# Editing a minibinder against the ribonuclease P protein

The target is the protein component of ribonuclease P from Bacillota.

Target sequence: MVPFFRNRGFKLDNRLKKEKDFSRVLKKGEKVYTDSLTLVMMPEKETKVGYAVGKRHGKSVQRNRVKRLLRESFRSFKLKDAQNFFFVIIPKVKEEYSYDKFVKDLGYAFKRKGLI

Starting minibinder: HETEEERIRNDKIIKELEEGAQKVLNEFLDKVENRPQTSRRAMREAMKKAYDEVEYLKGKLKEYKGKGNKRVVAFIASFINNLLVRLDVLGPQ

A model of the two together, with the target as the first chain:
Amino acid sequence: MVPFFRNRGFKLDNRLKKEKDFSRVLKKGEKVYTDSLTLVMMPEKETKVGYAVGKRHGKSVQRNRVKRLLRESFRSFKLKDAQNFFFVIIPKVKEEYSYDKFVKDLGYAFKRKGLI
Amino acid sequence: HETEEERIRNDKIIKELEEGAQKVLNEFLDKVENRPQTSRRAMREAMKKAYDEVEYLKGKLKEYKGKGNKRVVAFIASFINNLLVRLDVLGPQ
Repeated sequence: MVPFFRNRGFKLDNRLKKEKDFSRVLKKGEKVYTDSLTLVMMPEKETKVGYAVGKRHGKSVQRNRVKRLLRESFRSFKLKDAQNFFFVIIPKVKEEYSYDKFVKDLGYAFKRKGLI
Repeated sequence: HETEEERIRNDKIIKELEEGAQKVLNEFLDKVENRPQTSRRAMREAMKKAYDEVEYLKGKLKEYKGKGNKRVVAFIASFINNLLVRLDVLGPQ
């Protein structure tokens, strides 16, 4: 296990973290509505992804689980390199969360927007 | 299977409801972006308007669910979710 090395390289650099960036994407971004999530996207100079998970999705452990499932689902896709986007992913509140469902719905959204 | 007339009517309903929800979300986000200048009262008022929009959308959800309009219901559920998630993250505790 090499947690320090892994955590420095890949996971932190791709996250949309600034409140202003979330706000801008949510106000001006294009939306794709799916059964399990809304994907919001806006052209930018680099690709970053934010996960809009709040208290309605559960307690801290469950919220971290939902974020992890969304992150892994997003990372399962190879997007076309032609353009970069800021993404915000807004999962619906559910009793249970499924990696496979998130992958299916993200795939639909990416395909509809020509990103895969 | 929607008819073309049903699709057009439903698209208009969805667009109107989406625009209303987005307007309220944008007003809330504007207050968040201007926090140094936003009073506690102004923030509470923006949040109240957003919660009132959620209640309005819940009423519409019930209406279209009663009509069996699954497509409109699914979009309204998304609009409600998107408002509530932002209020949860950015609202006062």

Every structure and outcome here comes from a prediction model, and no binding was measured.

## Around the target's Y33 and K31

The first variant, E18->Q in binder helix 1, is predicted to weaken binding sharply. The glutamate lies against the target's Y33 and hydrogen bonds to it. Glutamine has a similar shape without the charge, yet the model finds no reliable placement for this binder, leaving the cause unclear.

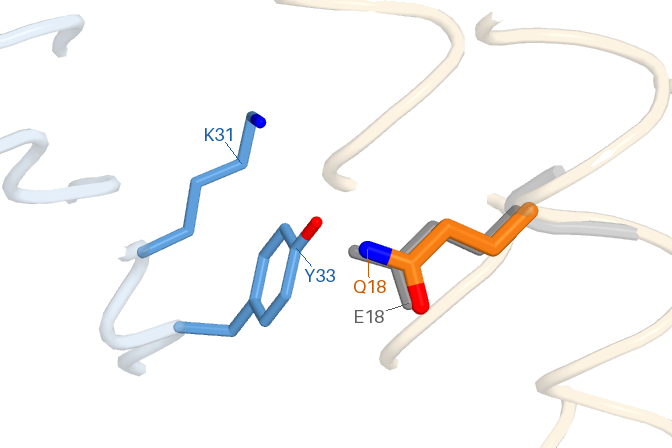
Binder edit E18->Q near the target's K31 and Y33, laid onto the earlier pose, with the old side chain gray, the new one orange and target residues blue. The close-ups each come from a single predicted structure, whose polar contacts are dashed; the text goes by what most predictions agree on, which may be fewer bonds.

Q22->E + F75->H is also expected to weaken binding greatly. In helix 1, Q22 hydrogen bonds to the target's K31 and L26 backbone, while glutamate keeps only K31, as a salt bridge. In helix 3, histidine hardly reaches the target's Y33, which F75 rested against. Either loss could matter.

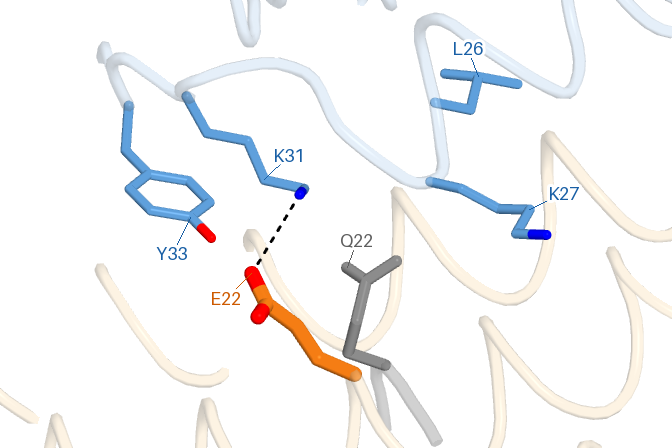
Binder edit Q22->E with the target's L26, K27, K31 and Y33.

## Along helices 1 and 3

With N82->R + L90->M, both in helix 3, predicted binding falls steeply. The binder's N82 sits against the target's I90, and its L90 against the target's E19. The variant has no dependable pose. A long arginine may crowd the target's strands, but the edits cannot be separated.

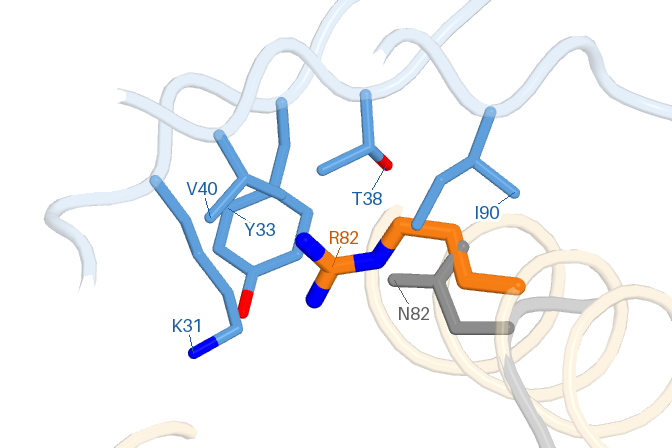
Binder edit N82->R on the earlier pose, with the target's K31, Y33, T38, V40 and I90.

The model predicts much weaker binding for N26->E + F79->K. Originally, N26 in helix 1 touches the target's K27, and F79 in helix 3 meets the target's Y33. No clear complex emerges. Trading an aromatic ring for a charge beside Y33 is one plausible cost.

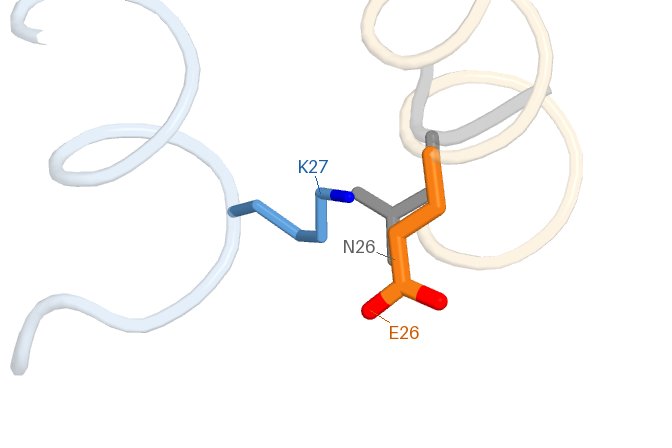
Binder edit N26->E beside the target's K27.

L29->K + A74->P likewise weakens predicted binding by a wide margin. L29 in helix 1 lies across the target's S23 and K27, while A74 in helix 3 just grazes the target's K92. The new pose is uncertain, and both edits are suspect: lysine brings like charge toward K27, and proline tends to disrupt helices.

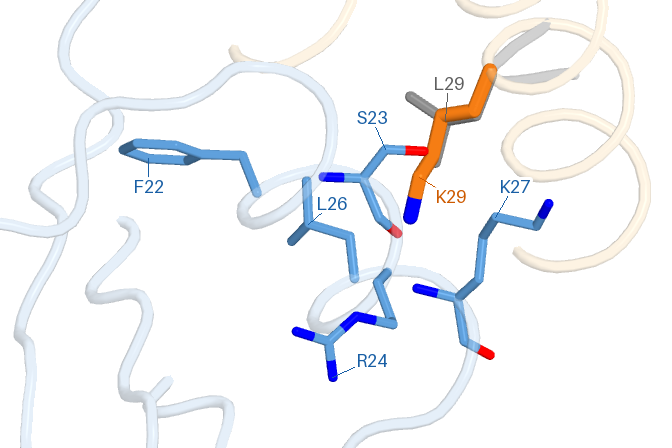
Binder edit L29->K on the earlier pose, with the target's F22, S23, R24, L26 and K27.

E18->R + E33->N is predicted to weaken binding severely. It removes the helix 1 glutamates that hydrogen bond to the target's Y33 and S23, the latter also pairing with the target's K27. The model cannot settle on a pose, though a less acidic helix may suit this lysine-rich surface poorly.

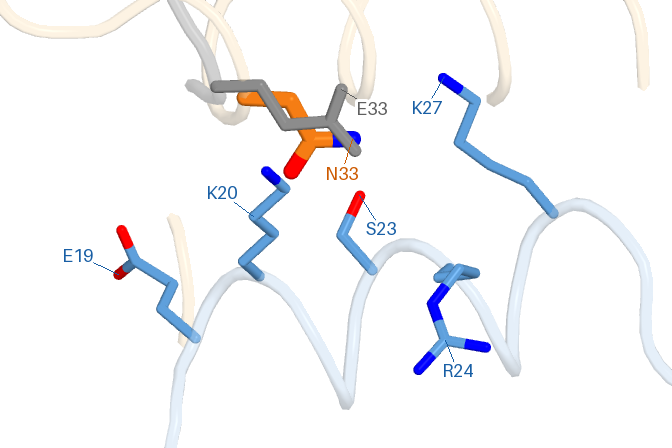
Binder edit E33->N on the earlier pose, with the target's E19, K20, S23, R24 and K27.

For S78->W + Q93->K, the forecast is far weaker binding. The small S78 in helix 3 fits against the target's Y33 and hydrogen bonds to its K92, whereas the binder's terminal Q93 has no lasting contact. Tryptophan may be too bulky here, but with paired edits and no trustworthy pose, that remains a guess.

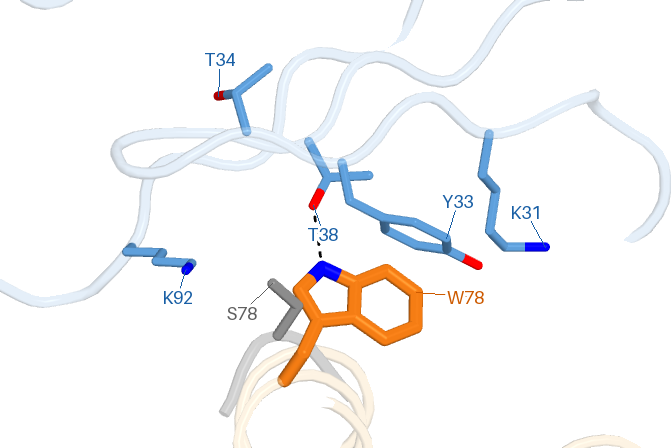
Binder edit S78->W on the earlier pose, with the target's K31, Y33, T34, T38 and K92.

F75->Y is predicted to strengthen binding, and it joins the running best. Like phenylalanine, tyrosine rests against the target's Y33. It preserves the six-membered ring and adds a hydroxyl, but no new contact accounts for the gain.

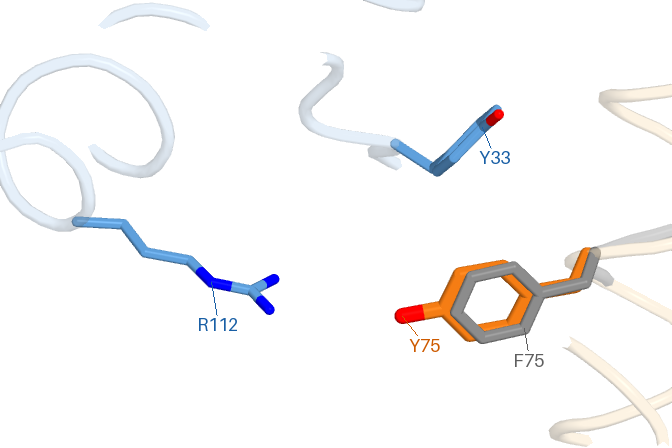
Binder edit F75->Y with the target's Y33 and R112.

## The central contacts and helix 2

N82->D leaves predicted binding about the same and is not kept. In the running best, N82 hydrogen bonds to the target's T38 and touches its I90. Aspartate does both and fits against T38 too, suggesting that either short polar side chain serves.

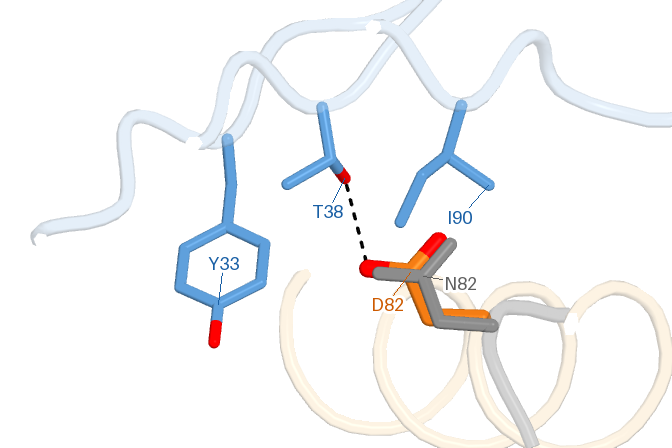
Binder edit N82->D with the target's Y33, T38 and I90.

G66->K makes no appreciable difference to predicted binding, so glycine stays. Neither residue at this helix 2 position makes a stable contact with the target.

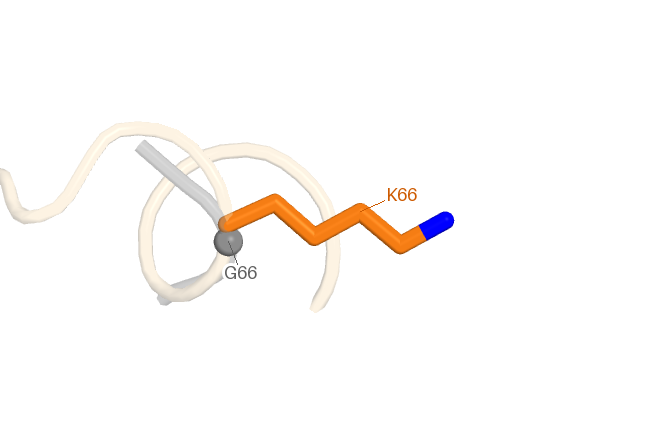
Binder edit G66->K, with no target residue close enough to draw.

Q22->Y + V85->T is expected to weaken binding. Tyrosine leans on the target's K31 but loses glutamine's hydrogen bonds to K31 and the L26 backbone. In helix 3, threonine retains valine's packing against the target's A52, H57 and I90 and adds a hydrogen bond to R56. Nearby, the binder's D88 loses its salt bridge to R56 while gaining contacts with the target's G54 and K55 backbone. The lost interactions may outweigh the new ones.

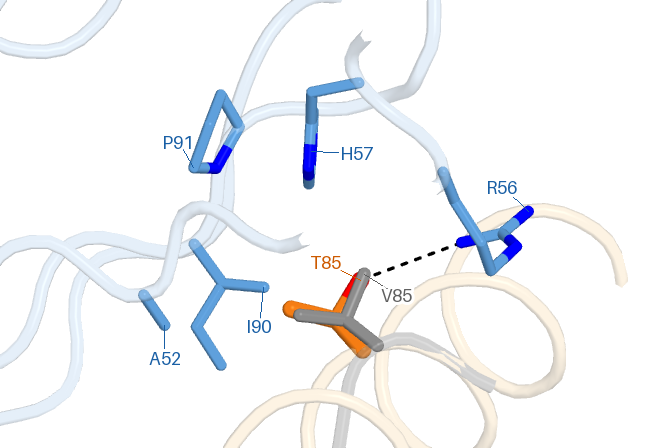
Binder edit V85->T with the target's A52, R56, H57, I90 and P91.

On its own, Q22->R is predicted to weaken binding substantially. Arginine holds no steady contact with the target, perhaps being repelled by its K27 and K31. Glutamate, tyrosine and arginine all forfeit the hydrogen bond to the target's L26 backbone, which suggests that glutamine's amide matters here.

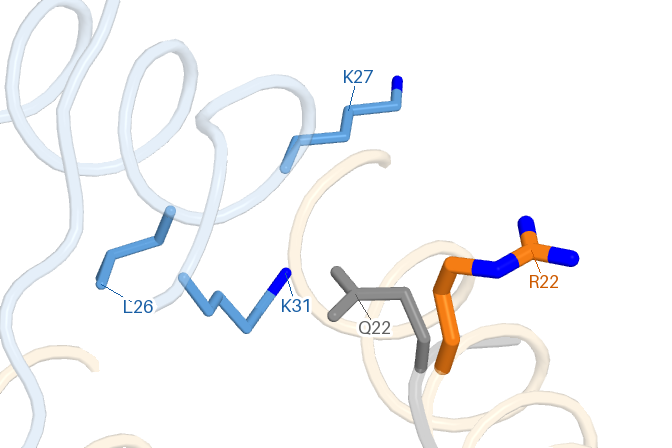
Binder edit Q22->R with the target's L26, K27 and K31.

Predicted binding is essentially unchanged by R44->K, which is set aside. This helix 2 swap conserves charge, and neither side chain engages the target. A hydrogen bond appears between the binder's Q93 and the target's K55, without evident benefit.

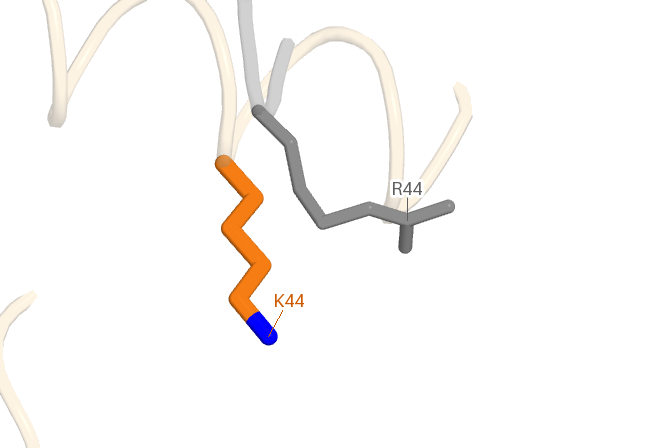
Binder edit R44->K, with no target residue within drawing range.

## Facing the target's helices and strands

E18->Y + V85->L brings a large drop in predicted binding. It replaces the glutamate bonded to the target's Y33 and enlarges the valine nestled among the target's A52, H57 and I90. Leucine might overfill that space, although the model offers no firm pose to check.

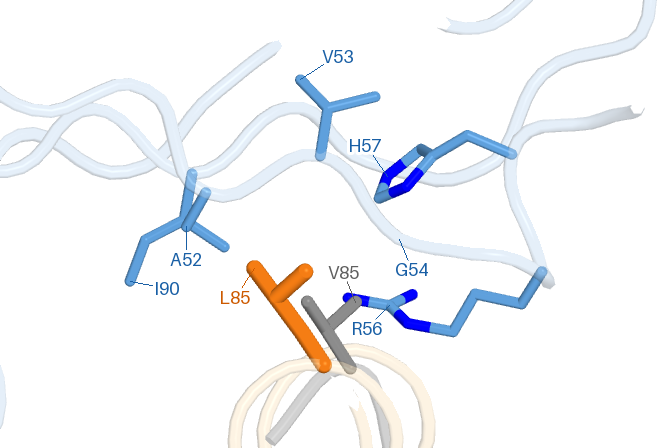
Binder edit V85->L with the target's A52, V53, G54, R56, H57 and I90.

N26->Y + E33->T is predicted to weaken binding heavily. Both original residues meet the target's K27, N26 by packing and E33 through a salt bridge, and E33 also touches the target's S23. This binder cannot be placed reliably either. Tyrosine's bulk or threonine's short reach and poorer fit in helices could be responsible.

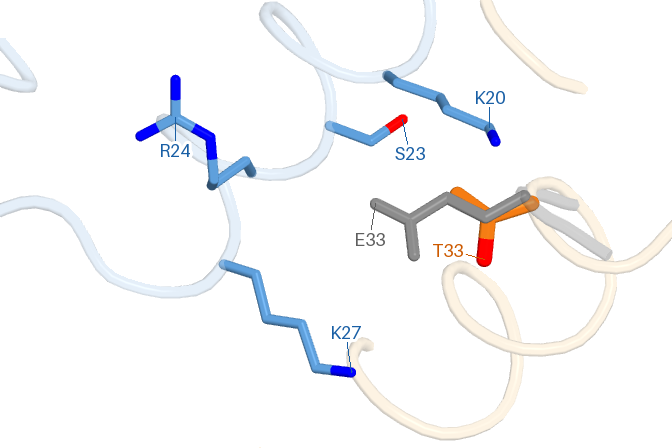
Binder edit E33->T with the target's K20, S23, R24 and K27.

E55->K + R86->I is predicted to strengthen binding greatly, and both edits enter the running best. Binder position 55, in helix 2, has no steady target contact before or after. In helix 3, R86 formed a salt bridge with the target's E19 and lay against L26. Isoleucine gives up the bridge and touches both L26 and I90 on the target.

Elsewhere, the binder's L29 backbone gains a hydrogen bond to the target's S23, its V32 meets E19, and its V85 reaches R56. A compact hydrophobic residue probably suits the L26 and I90 patch better than a charged one, letting the helices settle against the target. Still, neither edit is tested alone.

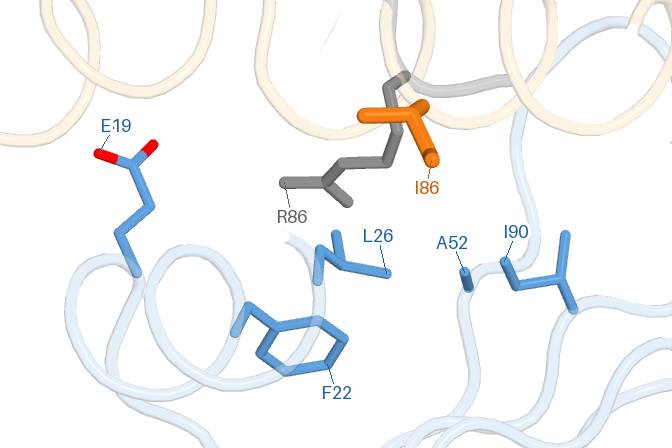
Binder edit R86->I with the target's E19, F22, L26, A52 and I90.

## The edges of the interface

With E18->Y + L25->M, predicted binding holds about level, and neither edit is retained. Tyrosine trades glutamate's contacts with the target's Y33 for packing and a hydrogen bond with its K31. Also in helix 1, L25 only brushed the target's L26, and methionine makes no lasting contact. Tolerance of Y18 casts suspicion on V85->L in the earlier pair, though the running best has changed since then.

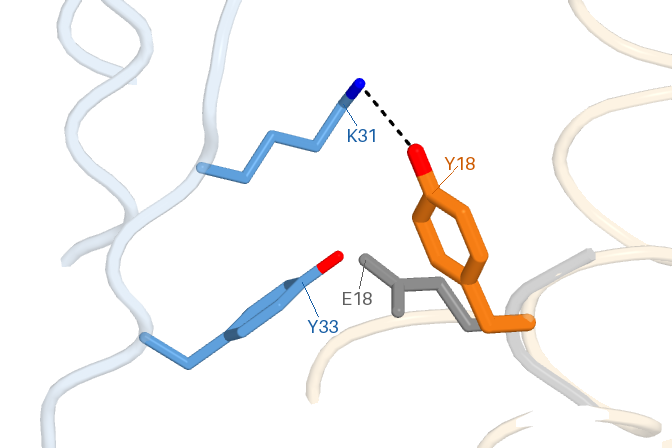
Binder edit E18->Y with the target's K31 and Y33.

A74->S + N82->D has little effect on predicted binding and is not carried forward. Serine loses alanine's faint contact with the target's K92. Aspartate again reproduces asparagine's hydrogen bond to the target's T38 and its packing against I90.

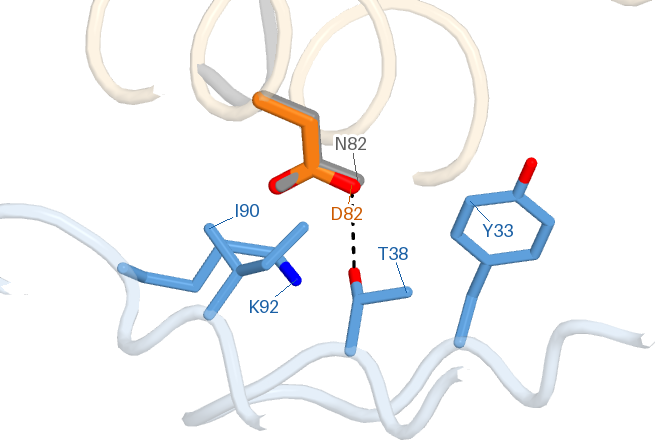
Binder edit N82->D with the target's Y33, T38, I90 and K92.

L25->I + E33->Q is expected to bind about as well as the running best, which stands. Isoleucine drops the marginal contact with the target's L26. Glutamine still lies against the target's S23 but loses the hydrogen bond to it and the salt bridge to K27. The binder's L29 backbone also lets go of S23, while its V32 now touches that residue. The E33 salt bridge therefore appears dispensable in this background.

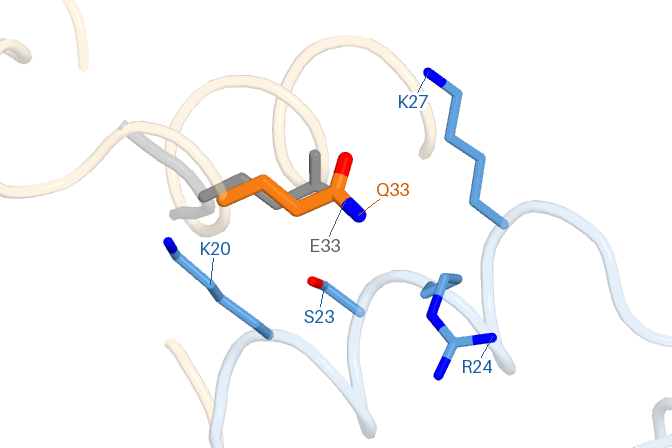
Binder edit E33->Q with the target's K20, S23, R24 and K27.

## The whole interface

The best design carries E55->K + F75->Y + R86->I. It has a confidently modelled interface and is predicted to bind far more strongly than the start.

Final sequence: HETEEERIRNDKIIKELEEGAQKVLNEFLDKVENRPQTSRRAMREAMKKAYDEVKYLKGKLKEYKGKGNKRVVAYIASFINNLLVILDVLGPQ

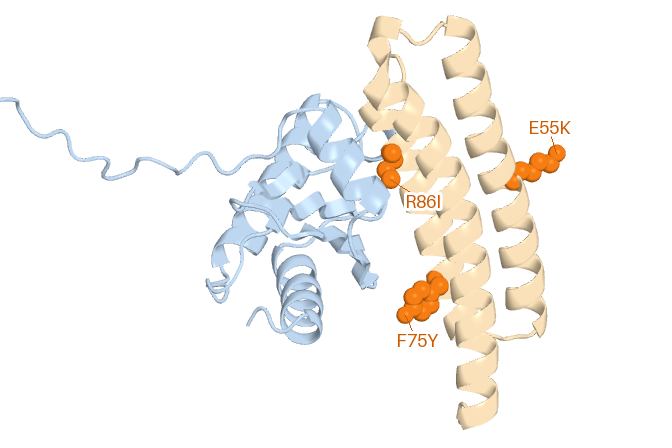
The final complex, with the target pale blue, the binder pale orange and the side chains that differ from the start as orange spheres.

The predictions favor a hydrophobic center on binder helix 3, with isoleucine at 86 against the target's L26 and I90, and valine at 85 among its A52, R56, H57 and I90. Around the target's Y33, they favor tyrosine at binder position 75, alongside the original F79 and small S78. A short polar residue at 82, asparagine or aspartate, suits the target's T38. The binder's N81 bonds to the target's P91 and V93 backbone and its D88 pairs with R56, though neither was edited.

On helix 1, the predictions favor glutamine at 22 for its hydrogen bonds to the target's L26 backbone and K31. The binder's N26, L29 and D30 cover the target's K27, and its R35 pairs with E19. In the final background, binder position 18 appears to accept glutamate or tyrosine, and 33 glutamate or glutamine, while 25 is permissive.

The clearest edits to avoid are Q22->R and, at least in the starting design, E18->Q. On the weaker evidence of paired edits, the predictions also disfavor extra bulk at binder positions 78, 82 and 85, lysine at 29 or 79, and proline within helix 3.